The binder covers a surface of the Mycoplasma small ribosomal subunit protein bS16 made up of a strand, two helices and the C-terminal tail. A strand can offer backbone hydrogen bonds, while helices mostly present side chains.

Target sequence: MVRIRLKKMGKKHYPIYRIVAMDARRSRDSAELGNLGFYIPRRDHFQLNVEMYQEFISKGAQPTKNLLSLIKAQVKLSHK

Starting nanobody (VHH): AVQLQASGGGFVQPGGSLRLSCAASGFPISTGLLGWFRQAPGKEREFVSYIWVSIDFIYYADSVKGRFTISRDNSKNTVYLQMNSLRAEDTATYYCAKLQYLTRPISESPVSYWGQGTQVTVSS

Co-folded model of the target and the binder:
């Protein structure tokens, strides 16, 4: 099962999130299948590779609720 | 190869309407983020509108909001720009574009491919 999720990086006062596709298997092993972008809240920077995102979705990847909420927030802000 | 063919430009009086078409080939628009830009003589190319087709996310520049409508027809692999209440300042060459990334600010998203321009002239 492939998930598209936020992966927290950076420091306690400067978080950086990577948007990644991962193979979430039963074993402890997990593999990063792709890097789709990033979100840096302190700089109000957001980037998502739409082509890769849609390609993973078409192959059955499932975005997490946290990622969907982030995307909806970024889209809503752009409408304003 | 990705190709974008813009058409539908022309001459129109102020207050008139035109519909631009952008026929895409080499990729399905259903997976794409596509947009319209324009360039008046002596000015920099500026953002007009875009659509993230799969979720129908649409964004307009303030100068065209309420007058222009972006839409698509996935079966024809085509994006449209309906331009109503046209003004002299809308006179420009209009370009269709494909974007790879959704970024903030969205108007600064880099363009991957440009179509050929189509001329829109609004004059009395």
């Amino acid at each position: 099962m492939v998930r598209i999720r936020l992966k927290k990086m950076g420091k306690k006062h400067y978080p950086i999130y990577r948007i990644v596709a991962m193979d979430a298997r039963r074993s402890r092993d997990s593999a990063e299948l792709g890097n789709l972008g990033f979100y840096i809240p302190r700089r109000d920077h957001f980037q998502l590779n739409v082509e890769m995102y849609q390609e993973f979705i078409s192959k059955g990847a499932q975005p997490t609720k946290n990622l969907l909420s982030l995307i909806k927030a970024q889209v809503k802000l752009s409408h304003k | 190869a990705v190709q974008l063919q813009a058409s539908g430009g022309g001459f129109v009086q102020p207050g008139g309407s035109l519909r631009l078409s952008c026929a895409a080939s080499g990729f399905p628009i259903s997976t794409g983020l596509l947009g319209w830009f324009r360039q008046a003589p002596g000015k920099e190319r500026e953002f007009v509108s875009y659509i993230w087709v799969s979720i129908d996310f649409i964004y307009y520049a303030d100068s065209v909001k309420g007058r222009f409508t972006i839409s698509r027809d996935n079966s024809k692999n085509t994006v449209y720009l309906q331009m109503n209440s046209l003004r002299a300042e809308d006179t420009a060459t209009y370009y269709c574009a494909k974007l790879q990334y959704l970024t903030r600010p969205i108007s600064e998203s880099p363009v991957s491919y440009w179509g050929q321009g189509t001329q829109v002239t609004v004059s009395s």

All structures and binding changes here were computed rather than measured, and reflect a model's assessment of each variant's interface. Numbering is sequential along each chain, and residues belong to the binder unless marked as the target's.

In the starting design, which served as the first lead, CDR3 ran along the strand around target F46 and L48, while CDR2 faced the helices and tail.

## Design 1

S54D+Y59L+Y101F weakened predicted binding. Aspartate lost the hydrogen bond that S54 had made to target Q54, and L59 still lay against target H79 but no longer against target S78. F101 kept tyrosine's contacts with target Q47 and N49, so the CDR2 replacements were the likelier cause.

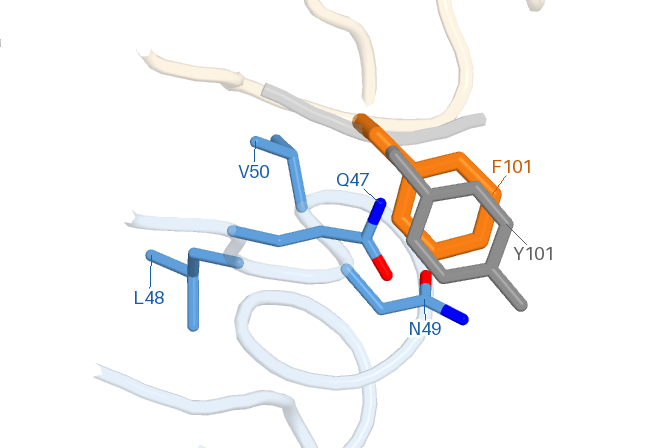
Y101F beside target Q47 and N49, with the old side chain gray, the new one orange and target residues blue. Each close-up shows one of several predicted models, with close polar atoms joined by dashes; some don't hold up in repeat predictions, and the text doesn't count them.

## Design 2

The binder was changed by L33M+S54Q+Q100L, and modelled binding was impaired. M33 still rested on target V50. L100 kept the backbone hydrogen bond to that residue but lost contact with target E51, a charged neighbour better suited to glutamine. The longer side chain at position 54 gave up the hydrogen bond to target Q54.

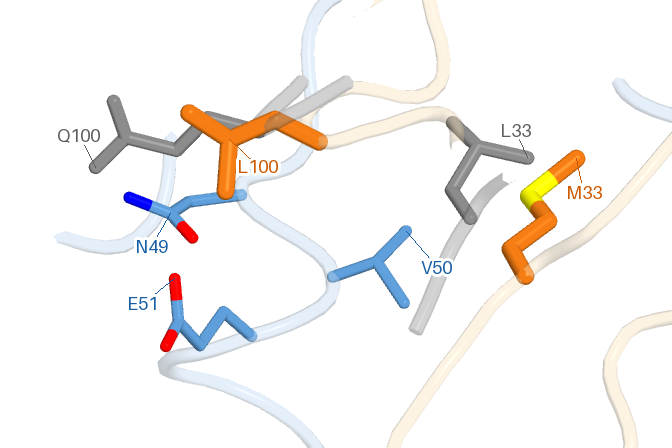
Q100L and L33M near target N49, V50 and E51.

## Design 3

With F57T+L102I, the binder was expected to bind about as tightly as the current lead. Threonine kept contact with target V75 but not target S78 or H79. I102 preserved the backbone bond to target L48 and touched target V50 as well as F46. Either the ring at 57 was dispensable or gains offset its loss.

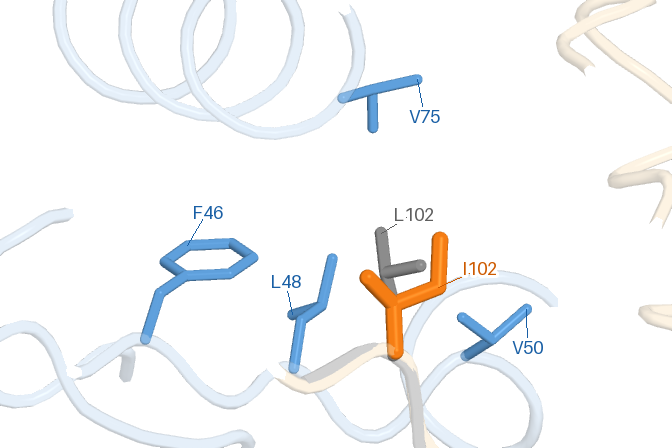
L102I among target F46, L48, V50 and V75.

## Design 4

Carrying T31D+Y59S+L102N, the binder formed a predicted interaction far weaker than that of the current lead. It could not be placed reliably, so its new contacts were unknown. Polar asparagine plausibly suited target F46 less than leucine had, and serine lacked the ring that had covered target S78 and H79, but neither effect was isolated.

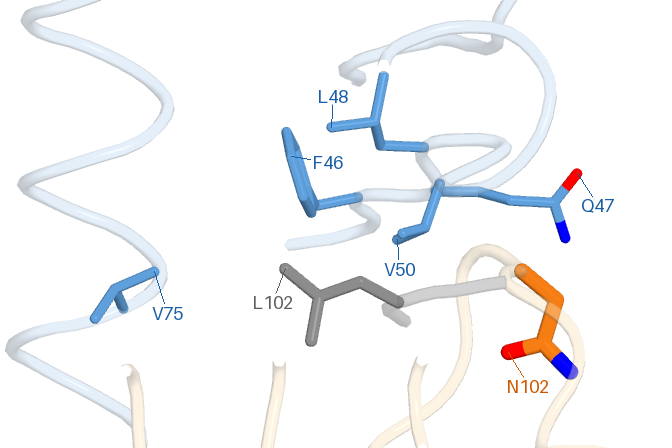
L102N laid onto the earlier design's pose, near target F46, L48 and V50.

## Design 5

T31N+I106T left predicted binding essentially unchanged. Asparagine leaned on target Q54 as threonine had, and position 106 went from no stable contact to grazing target S78. Both positions appeared peripheral in this pose.

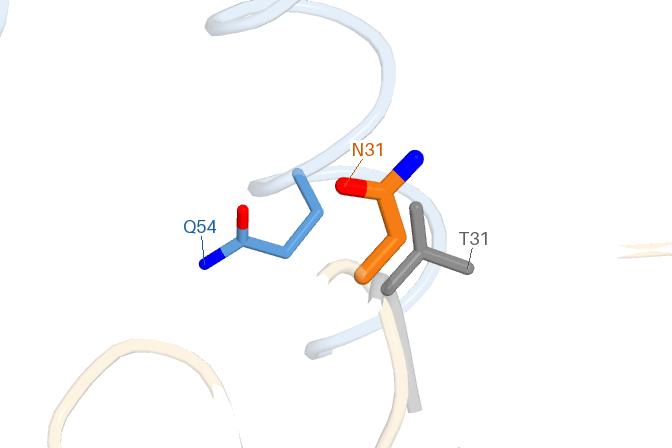
T31N beside target Q54.

## Design 6

The replacements L33I+S54E+R104F brought a large impairment in computed binding, and no trustworthy pose emerged. R104 had formed a salt bridge with target D44, hydrogen-bonded to target Q74 and lain against target F46 and L77. Phenylalanine has neither the charge nor the side-chain donors, a likely liability, although the other replacements may have contributed.

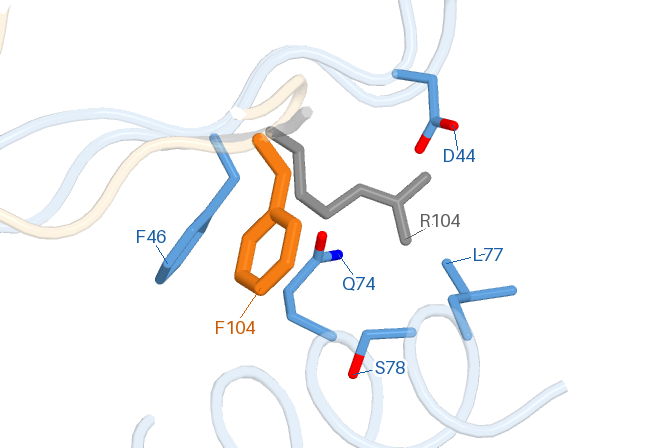
R104F with target D44, F46, Q74 and L77.

## Design 7

With Y59H+T103L+R104H, the binder was expected to bind less tightly. H104 kept hydrogen bonds to target F46 and Q74 but, being shorter and mostly neutral, lost arginine's salt bridge and packing. H59 let go of the target's tail, while L103 still met target Q47. The losses at 59 and 104 could both have mattered.

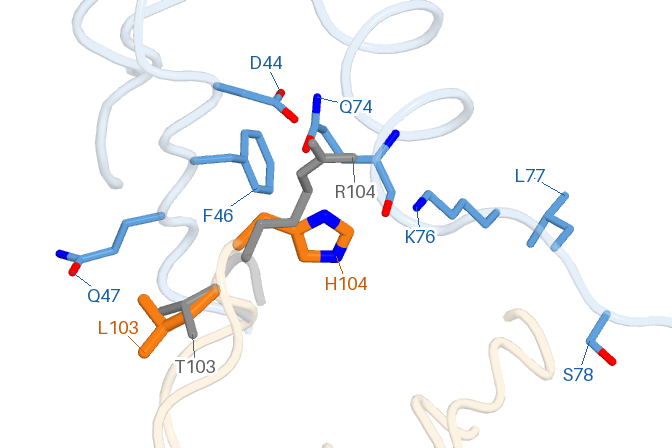
R104H and T103L near target D44, F46, Q47 and Q74.

## Design 8

Carrying L33Y+Y50H+R104E, the binder made a weaker modelled interaction than the current lead. Y33 stayed on target V50, and position 50 lost only a marginal contact. E104 kept the backbone bond to target F46 and found target S78, but lost the salt bridge to target D44, whose charge it now shared. This again suggested a preference for arginine.

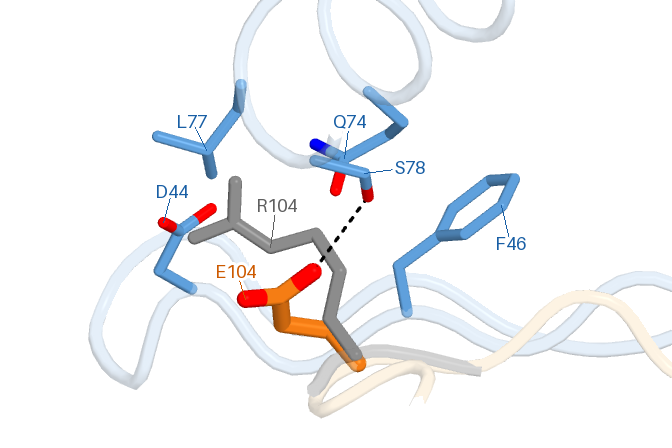
R104E with target D44, F46 and S78.

## Design 9

F57Y+I58T+Y101R made little difference to predicted binding. R101 added a hydrogen bond to target Q47 and contact with target L48, whereas Y57 and T58 largely withdrew from target H79. Gains on the strand may have balanced losses at the tail. The starting design remained the current lead.

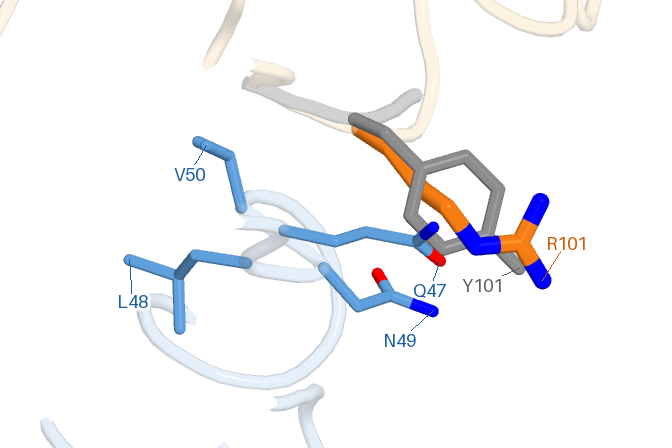
Y101R along target Q47, L48 and N49.

## Design 10

The binder was changed by I55L alone, and a large enhancement of predicted binding followed. The residue's own contacts hardly explained it: isoleucine had brushed target V75, and leucine only brushed target Y53. Elsewhere, however, F57 gained packing against target I71 and K72, and S112 hydrogen-bonded to target E51. Moving the side chain's branch away from the backbone may have let CDR2 settle against the helix. This design became the current lead.

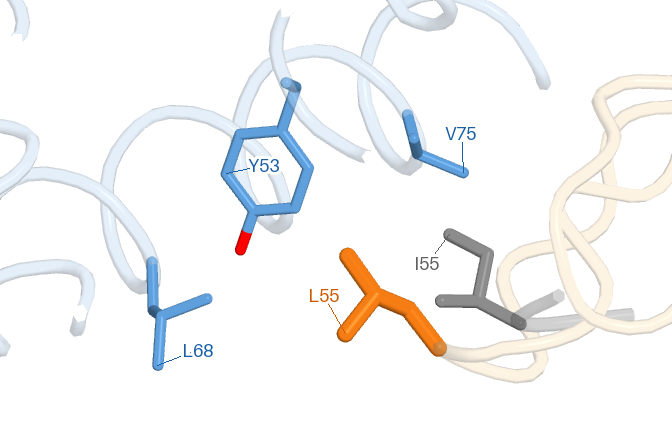
I55L near target Y53, L68 and V75.

## Design 11

With F57L+Y59N, the binder was expected to bind more tightly. L57 retained target K72 and V75, though not I71. Y59 had covered target S78 and H79 and bonded to the former's backbone; the shorter asparagine bonded instead to the backbone of target V75 and L77. Y50 now met target V75, and F47 and I106 met target H79, suggesting that smaller side chains allowed a closer approach. Both replacements were carried forward.

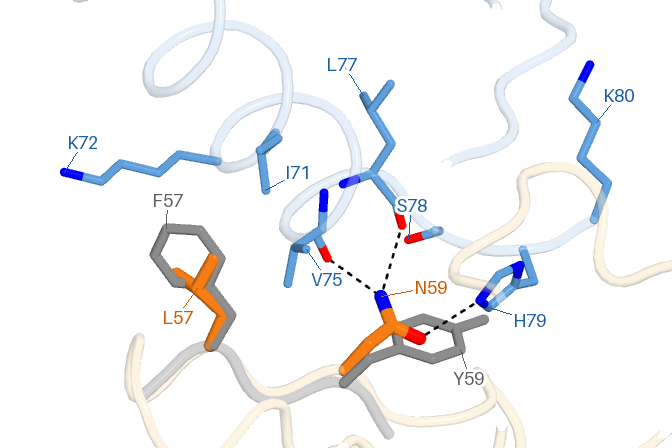
Y59N and F57L with target K72, V75, L77, S78 and H79.

## Design 12

Carrying L99I+P105R+P110D, the binder formed a stronger predicted interaction than the current lead. P105 had only skimmed target D44 and H45, whereas R105 lay against target H79. R104 and I106 gained backbone hydrogen bonds to target S78 and H79, respectively, and L55 reached target L68, although R104 lost its backbone bond to target F46.

Neither I99 nor D110 made steady contact. Removing the prolines may have freed CDR3 to follow the tail, but no single replacement could be credited. All three entered the current lead.

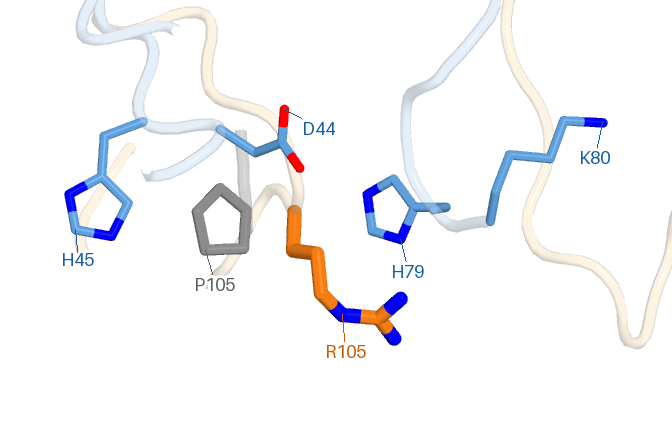
P105R with target D44, H45, H79 and K80.

## Design 13

S54Y+N59L+K98N left modelled binding about the same. Y54 and L59 exchanged hydrogen bonds for packing, on target Q54 and S78 respectively, and Y54 also reached target I57. N98 lost lysine's salt bridge to target E51. The added packing may have compensated for the polar losses.

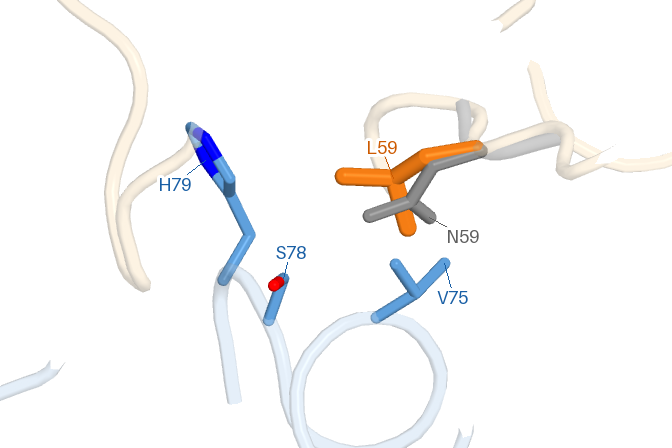
N59L beside target V75, S78 and H79.

## Design 14

The binder was changed by I106V, with no net effect on predicted binding. Valine kept the hydrogen bond to target H79. Because that bond came from the backbone, a slightly shorter side chain probably mattered little.

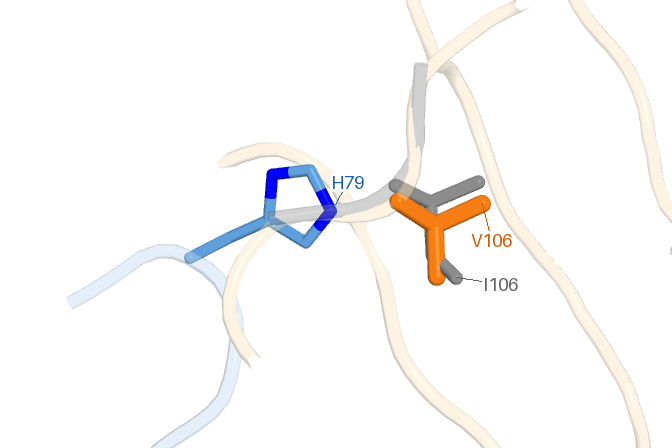
I106V beside target H79.

## Design 15

With G32S+S54A, the binder was expected to bind about as tightly as the current lead. Position 32 still made no lasting contact, and alanine could not hydrogen-bond to target Q54. The salt bridge from K98 to target E51 also disappeared, so neither interaction seemed essential in this background.

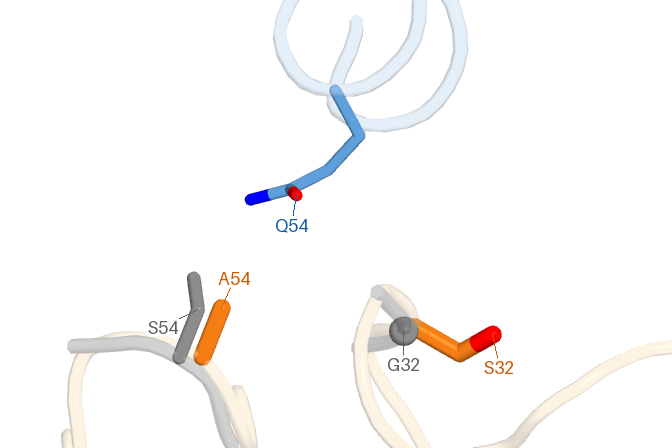
S54A and G32S with target Q54.

## Design 16

Carrying Y50E+Y101F+L102I, the binder formed a weaker computed interaction than the current lead. F101 kept its contacts and I102 added target V50 and V75, but E50 scarcely reached target V75, where tyrosine had packed. R104 and I106 also lost backbone bonds to target S78 and H79. Placing a charge beside a nonpolar side chain was a plausible cause, though it was not tested alone.

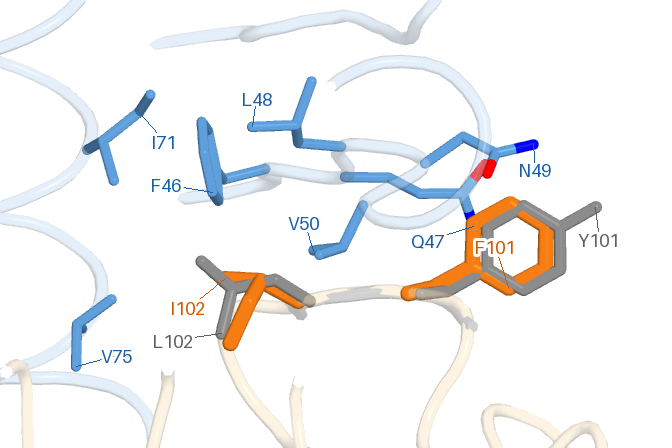
L102I and Y101F with target F46, Q47, N49, V50 and V75.

## What the target wants

Design 12 was the best overall, with far better predicted binding than the start. It carried I55L+F57L+Y59N+L99I+P105R+P110D.

Final sequence: AVQLQASGGGFVQPGGSLRLSCAASGFPISTGLLGWFRQAPGKEREFVSYIWVSLDLINYADSVKGRFTISRDNSKNTVYLQMNSLRAEDTATYYCAKIQYLTRRISESDVSYWGQGTQVTVSS

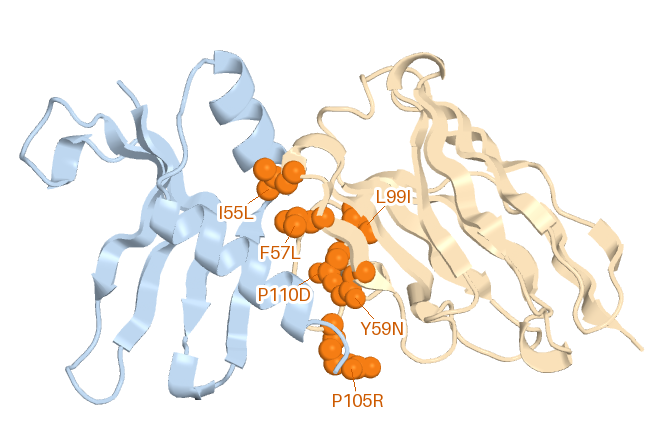
The whole final complex, with the target pale blue, the binder pale orange and side chains that differ from the start as orange spheres.

Along the strand, the predictions favored backbone pairing from Q100 and L102 to target V50 and L48, a nonpolar side chain at 102 against target F46, and arginine at 104 to reach target D44 and Q74.

On the helices they favored hydrophobic cover: W52 over target V50, Y53 and I71, Y50 on target V75, and leucines at 55 and 57. Leucine at 55 was the only improvement isolated by a single replacement. At the tail they favored a small polar N59 bonding to target S78, with R105 and the neighbouring backbone engaging target H79.

Positions 31 and 106, and position 54 in the final background, appeared tolerant. The predictions argued against replacing R104, putting a polar residue at 102 or exchanging Y50 for histidine or glutamate, although each warning rested on designs with several replacements.